Scientist: The target is a bacterial phosphoribosyltransferase domain-containing protein, with this sequence: MECGIPFVSKEGDNHTCWECLTEKRYFRKARAFGVYDGSLMEAIHVFKYGKKAVVSTPLVALLRDTFYHFWGRDNVDLLIPVPLHIKRLRERGFNQAHLLITKWARQDQIPFDGLALSRSRWTQPQTALSRKERKRNIRNAFSVEDSEQIRGKKILLVDDVYTTGSTVNECAKVLMKAEAEWVDVLTLARAV

The starting design is a 64-residue minibinder: SYTDDEQIRIIVRGLKSAVKNWPKEEREERGRFVAKGVIKALQKMFDNPFIERMVNEAVDEAIQ

Modelled complex:
Amino acid sequence: MECGIPFVSKEGDNHTCWECLTEKRYFRKARAFGVYDGSLMEAIHVFKYGKKAVVSTPLVALLRDTFYHFWGRDNVDLLIPVPLHIKRLRERGFNQAHLLITKWARQDQIPFDGLALSRSRWTQPQTALSRKERKRNIRNAFSVEDSEQIRGKKILLVDDVYTTGSTVNECAKVLMKAEAEWVDVLTLARAV
Amino acid sequence: SYTDDEQIRIIVRGLKSAVKNWPKEEREERGRFVAKGVIKALQKMFDNPFIERMVNEAVDEAIQ
Repeated sequence: MECGIPFVSKEGDNHTCWECLTEKRYFRKARAFGVYDGSLMEAIHVFKYGKKAVVSTPLVALLRDTFYHFWGRDNVDLLIPVPLHIKRLRERGFNQAHLLITKWARQDQIPFDGLALSRSRWTQPQTALSRKERKRNIRNAFSVEDSEQIRGKKILLVDDVYTTGSTVNECAKVLMKAEAEWVDVLTLARAV
Repeated sequence: SYTDDEQIRIIVRGLKSAVKNWPKEEREERGRFVAKGVIKALQKMFDNPFIERMVNEAVDEAIQ
């Protein structure tokens, strides 16, 4: 329904079409627990890479606060983590967003599908790329495993950091093409 | 690597920073709500009897 006119995957043309310049958005809203800054990011890092943080973590409390503050109790049908590429999963050994959502979903009995999205195409780390390069790098990297599990659902994408929104927008694009009712985004931190 | 007390202090500092960056009118009610959840989580992870005080003081400072 929203304009998502596909460019060819190699549309590296820096003179992009009019619609690409307006940055079509496929998610309805995005909210974060806090602003991306040194203190918040240090706390997130401790939880992601500290031994005790892997098992049980206050990050669930942060996600729950953000969720209940902006969505309330009853406005989401399905939680979906933003997937890591398989290469990153191999290097890291786990998807931190997946672990946090699993723990949260169990505590609050919210439906969860950690396998709903896959990230099959290898992409360069986005921190080394310009804004245009990051957008191009992530295009078409995601797919929905089973459209019937998505159709008609109010979906909440979860990740740790929102920067340009390119990653979550590509996830939202494929979910909306699978006929989700809407897609919202929840992160721990947002770059300003 | 971080000691238990270092991890607690880093987490509390991050929470304080986040609350300070919220709109001022949201800080007290929302800050108190999130503090309760963070206290419970930290108390499950660590044997530090001062966690509740540390978190509440950090949130109090951030609200002001």

Where do they meet?

Colleague: Two binder helices and their connecting loop cover the target's helical stretches around S39 to F47 and T57 to F70, plus the loop from F33 to D37 and nearby K52. All structures and binding outcomes here are computed from models, not measured.

Scientist: With the starting design as the baseline, what does L to R at position 42 do?

Colleague: It is predicted to weaken binding. Both side chains rest against the target's P58, but the binder's N21 loses its hydrogen bond to the target's D37. A charged group may suit the nonpolar proline ring less well than leucine does.

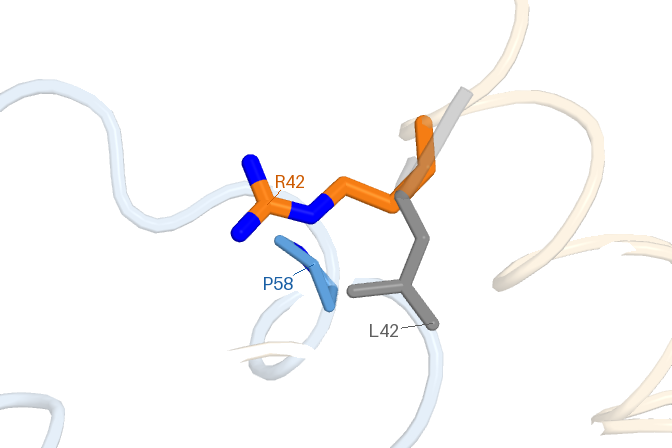
L to R at position 42 beside the target's P58, with the old side chain gray, the new one orange and target residues blue. Only one of the repeated predictions is pictured each time, with dashes for its possible hydrogen bonds; the text follows the consensus of the predictions, so the two can differ.

Scientist: And R to Q at position 30?

Colleague: Computed binding goes down sharply. Arginine, on the second helix, lies against the target's D65 and H69 and forms a salt bridge with D65. Glutamine is shorter and neutral, so it cannot supply that charge pair, and this candidate has no reliable modelled placement.

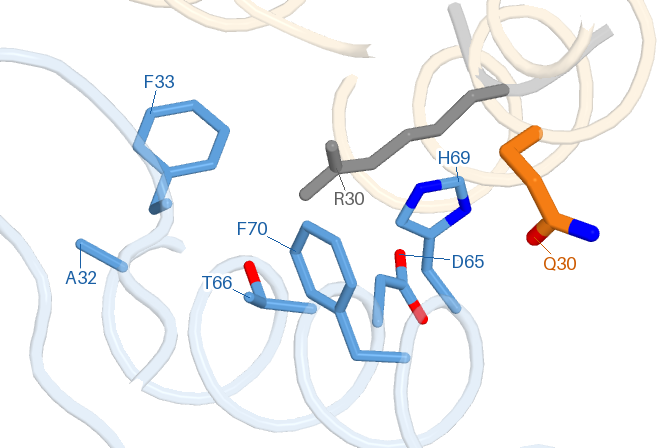
R to Q at position 30, near the target's D65 and H69.

Scientist: What about W to Y at position 22?

Colleague: That is predicted to weaken binding greatly. This loop tryptophan leans on the target's F33 and hydrogen bonds to its backbone. With tyrosine the binding arrangement is uncertain; perhaps its smaller ring and differently placed donor cannot do both jobs.

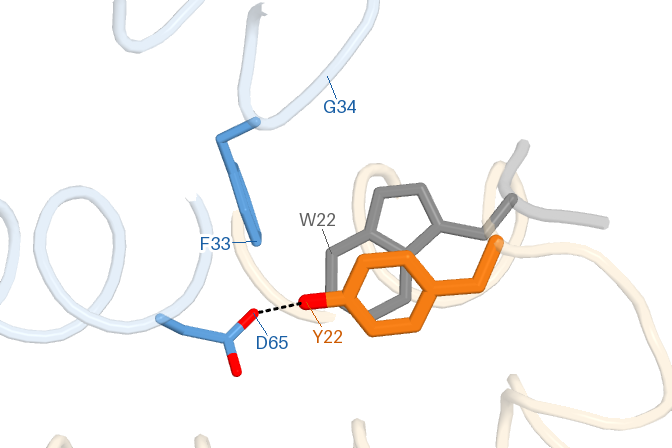
W to Y at position 22, near the target's F33 and G34.

Scientist: How does I to K at position 10 fare?

Colleague: Computed binding holds about steady. Isoleucine, on the first helix, touches the target's E42, A43 and V46. Lysine keeps V46, loses A43 and forms a salt bridge with E42, possibly an even trade. The baseline stays.

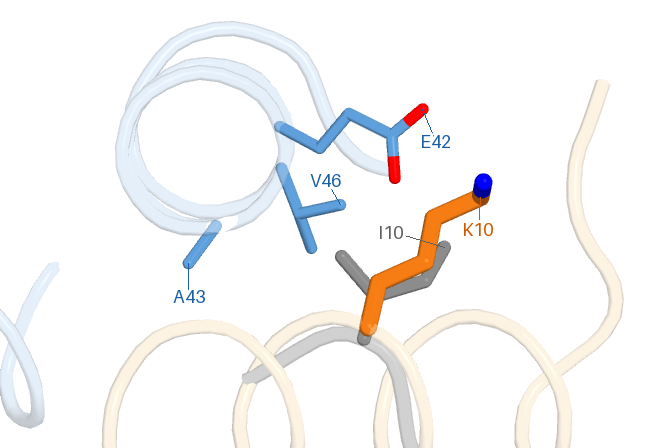
I to K at position 10, with the target's E42, A43 and V46.

Scientist: What happens with N to K at position 21?

Colleague: It is predicted to strengthen binding greatly. Asparagine's hydrogen bond to the target's D37 gives way to a salt bridge. That charge pairing probably explains the gain, which comes even though the binder's L42 and M45 lose touch with the target's P58 and T57, respectively. This candidate becomes the baseline.

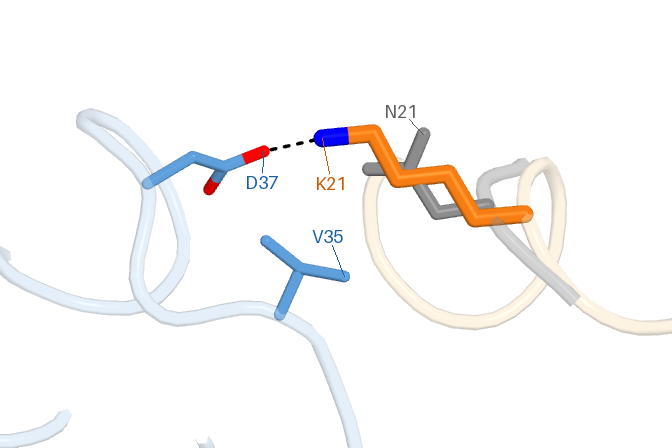
N to K at position 21, with the target's V35 and D37.

Scientist: And Q to M at position 7?

Colleague: Computed binding goes up. Glutamine touches the target's V46, while methionine also reaches F47, and a nonpolar chain plausibly suits that hydrophobic pair better. The binder's D4 also regains a salt bridge with the target's K52, and its L42 returns to the target's P58. The baseline now carries both M7 and K21.

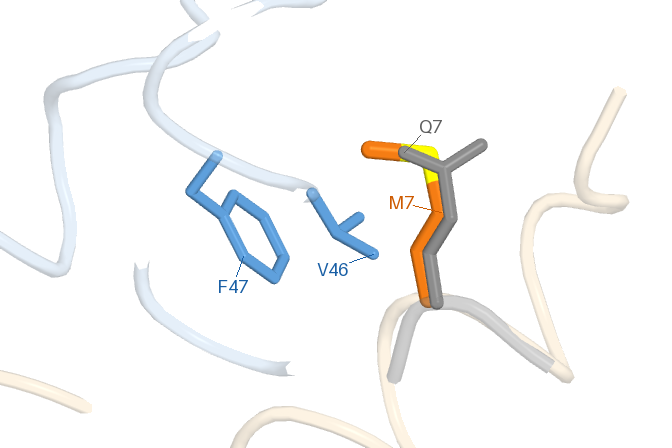
Q to M at position 7, with the target's V46 and F47.

Scientist: What does M to L at position 45 do?

Colleague: Predicted binding is essentially unchanged. Methionine meets the target's F47, whereas leucine meets V54, V55 and P58, and the salt bridge from the binder's D4 to the target's K52 disappears. One hydrophobic fit seems to substitute for another, and methionine stays.

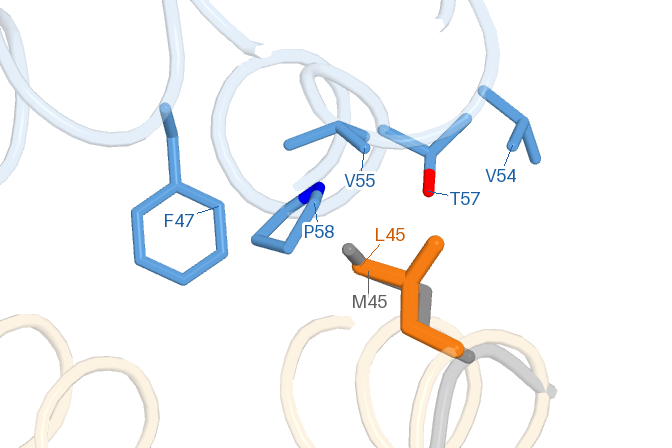
M to L at position 45, near the target's F47, V54, V55 and P58.

Scientist: How about R to A at position 13?

Colleague: It makes little difference to computed binding. Arginine pairs with the target's E42 in the starting design, but in this baseline it only rests against S39. Alanine just grazes that serine, suggesting the long side chain adds little. The replacement is not kept.

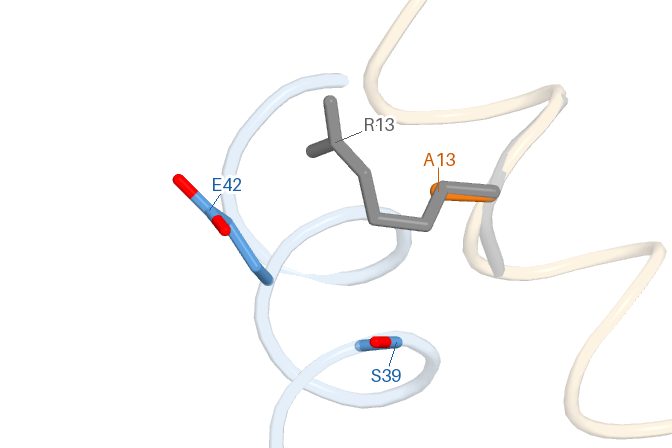
R to A at position 13, with the target's S39 and E42.

Scientist: What comes of K to Y at position 21?

Colleague: Computed binding goes down. Tyrosine keeps lysine's contact with the target's V35 but loses the salt bridge to D37, which points to charge as the useful feature here.

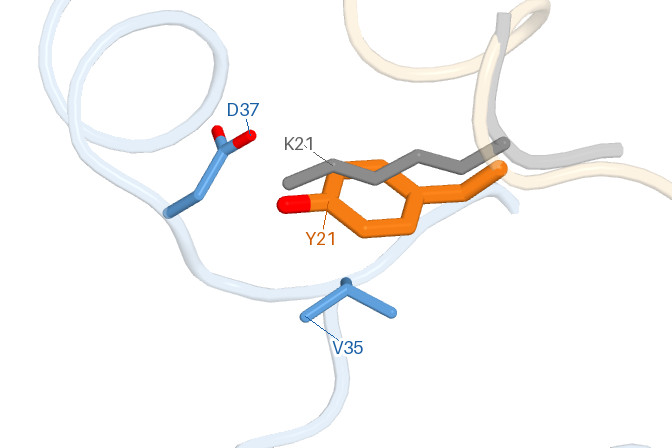
K to Y at position 21, beside the target's V35 and D37.

Scientist: And G to R at position 37?

Colleague: This replacement is predicted to weaken binding considerably. Glycine, on the second helix, skims the target's A61. Arginine brings positive charge close to the target's R64, while the binder's F33 and V34 lose contact with the target's D65 and L62, respectively. Repulsion and added bulk may both contribute.

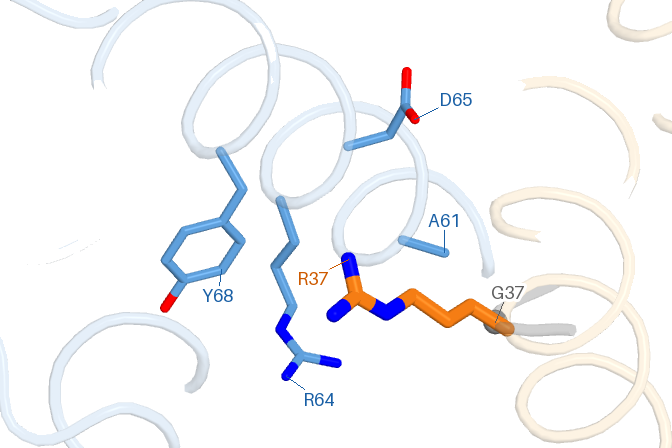
G to R at position 37, near the target's A61 and R64.

Scientist: What about F to M at the binder's position 33?

Colleague: Computed binding hardly moves. Phenylalanine lies against the target's D65, whereas methionine finds no lasting partner, and the binder's V34 loses the target's L62. Those contacts appear dispensable, though the baseline keeps phenylalanine.

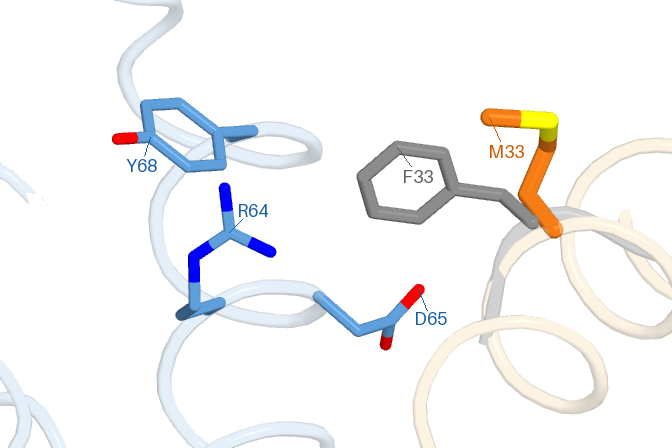
F to M at position 33, near the target's R64, D65 and Y68.

Scientist: How does I to L at position 10 compare?

Colleague: Predicted binding stays level. Leucine keeps the target's E42 and V46 but gives up A43, which the binder's I11 picks up. The binder's Y2 also gains a hydrogen bond to the target's E42. As with lysine, the position looks tolerant, and isoleucine remains.

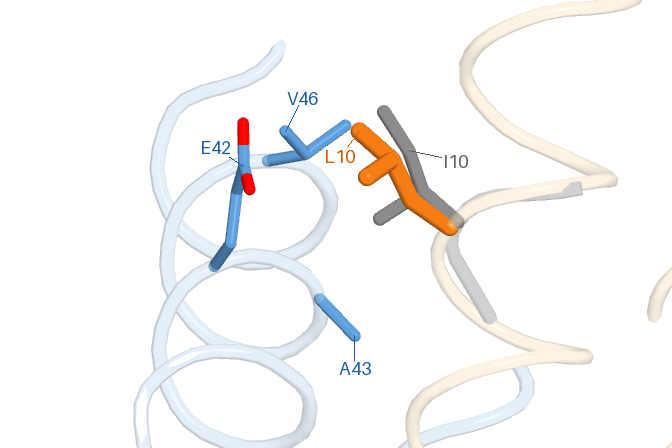
I to L at position 10, beside the target's E42, A43 and V46.

Scientist: And L to Y at position 15?

Colleague: Computed binding goes down steeply. Leucine sits against the target's F33, but tyrosine only brushes F33 and L62. The binder's M7 and L42 both lose the target's F47, and the binder's F33 loses the target's D65. A larger, more polar side chain may disturb how both helices settle.

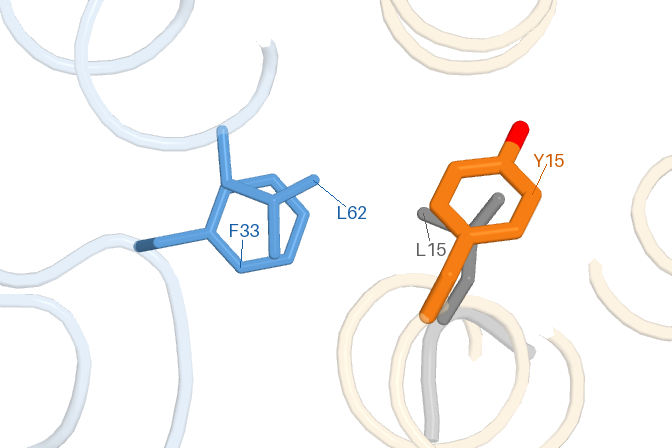
L to Y at position 15, with the target's F33 and L62.

Scientist: What does I to E at position 11 do?

Colleague: It is predicted to weaken binding severely. Isoleucine nestles against the target's F47 and P58, and with glutamate the complex cannot be modelled with confidence. Burying a negative charge among nonpolar groups is the likely cost.

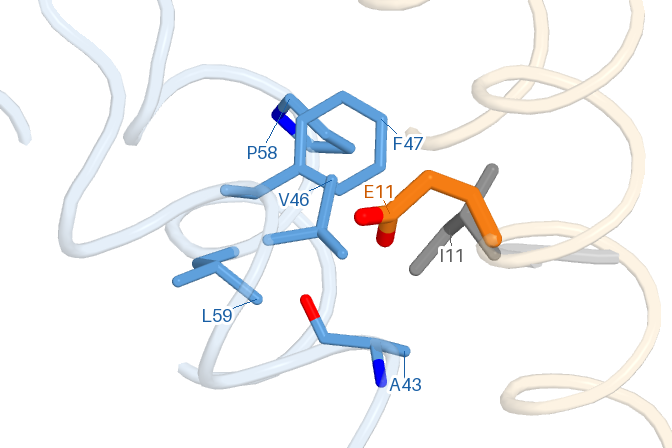
I to E at position 11, laid onto the earlier design's pose, near the target's F47 and P58.

Scientist: How about R to S at position 13?

Colleague: Computed binding is much the same. Serine makes only glancing contact with the target's S39, where arginine rests. Like alanine, it suggests that neither length nor charge is needed here. The baseline is unchanged.

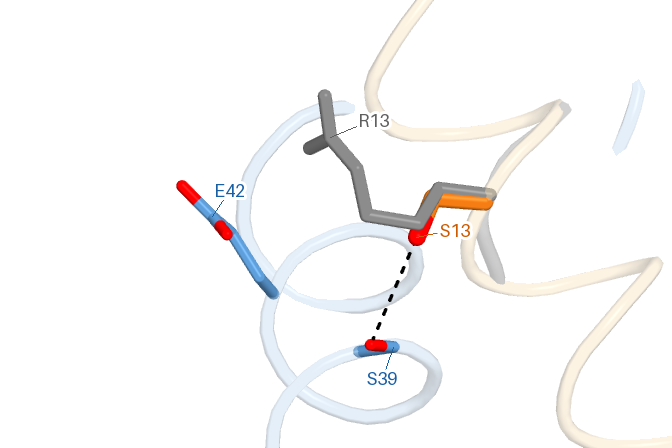
R to S at position 13, with the target's S39 and E42.

Scientist: And K to R at position 21?

Colleague: There is no clear change in predicted binding. Arginine preserves the contact with the target's V35 and the salt bridge to D37, and also lies against D37. Either positive side chain seems to serve, so lysine stays.

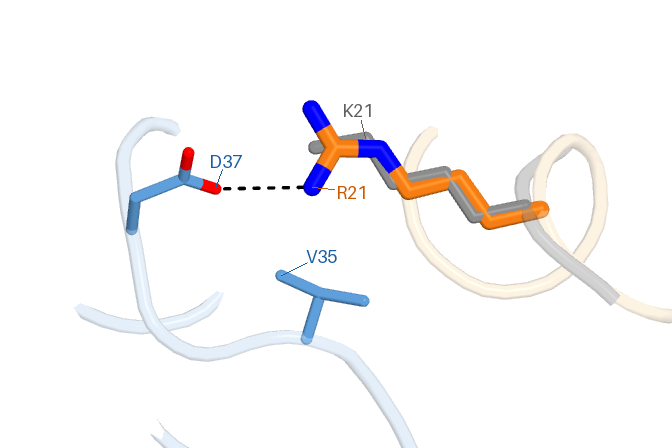
K to R at position 21, with the target's V35 and D37.

Scientist: What happens with R to Y at position 30?

Colleague: Computed binding goes down a long way, and the binder's placement becomes doubtful. Tyrosine offers bulk but no positive charge, so it presumably cannot replace arginine's hold on the target's D65 and H69.

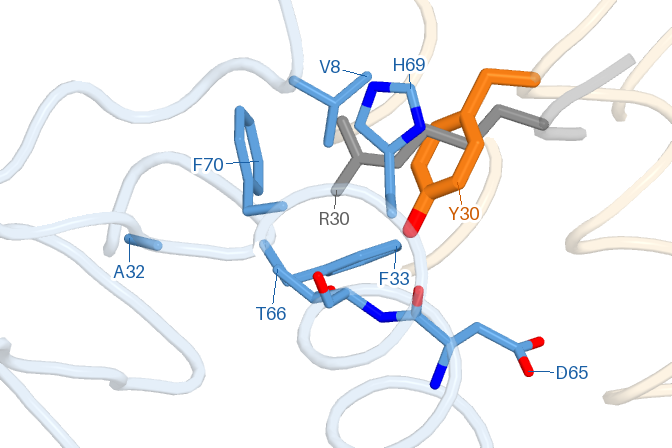
R to Y at position 30, near the target's D65, H69 and F70.

Scientist: And R to H at position 30?

Colleague: That too is predicted to weaken binding greatly, with no dependable docking geometry. Histidine is shorter and mostly neutral. Together with glutamine and tyrosine, it suggests that pairing with the target's D65 takes arginine's charge, its reach, or both.

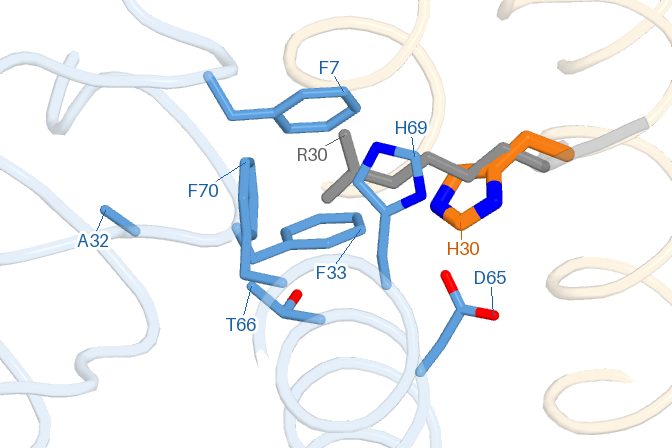
R to H at position 30, near the target's D65, H69 and F70.

Scientist: Which design is best overall?

Colleague: The one with N to K at position 21 and Q to M at position 7. Its modelled interface is confident, and it is predicted to bind far more strongly than the start: SYTDDEMIRIIVRGLKSAVKKWPKEEREERGRFVAKGVIKALQKMFDNPFIERMVNEAVDEAIQ

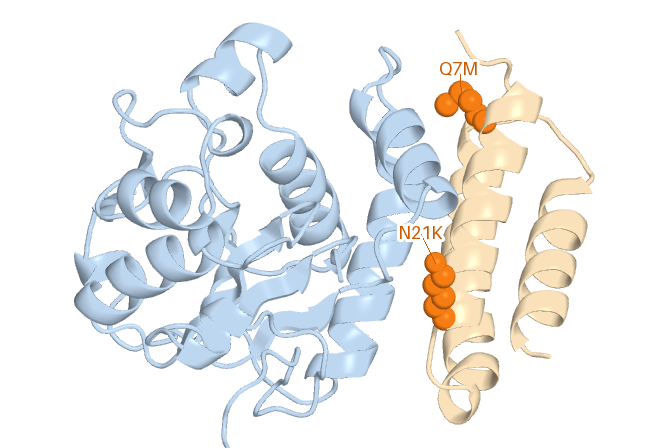
The whole final complex, with the target pale blue, the binder pale orange and the side chains that differ from the start as orange spheres.

Scientist: So what does this target want from a binder?

Colleague: The predictions favor positive side chains facing the target's D37 and D65: lysine or arginine at binder position 21, and arginine at 30. They favor tryptophan at 22 and leucine at 15 against the target's F33, and nonpolar residues at 7, 11 and 42 against the target's V46, F47 and P58. Binder positions 10, 13, 33 and 45 tolerate the replacements tried. The things to avoid are charge at 11 or 42, tyrosine at 15 or 22, neutral side chains at 21 or 30, and a large positive residue at 37, close to the target's R64.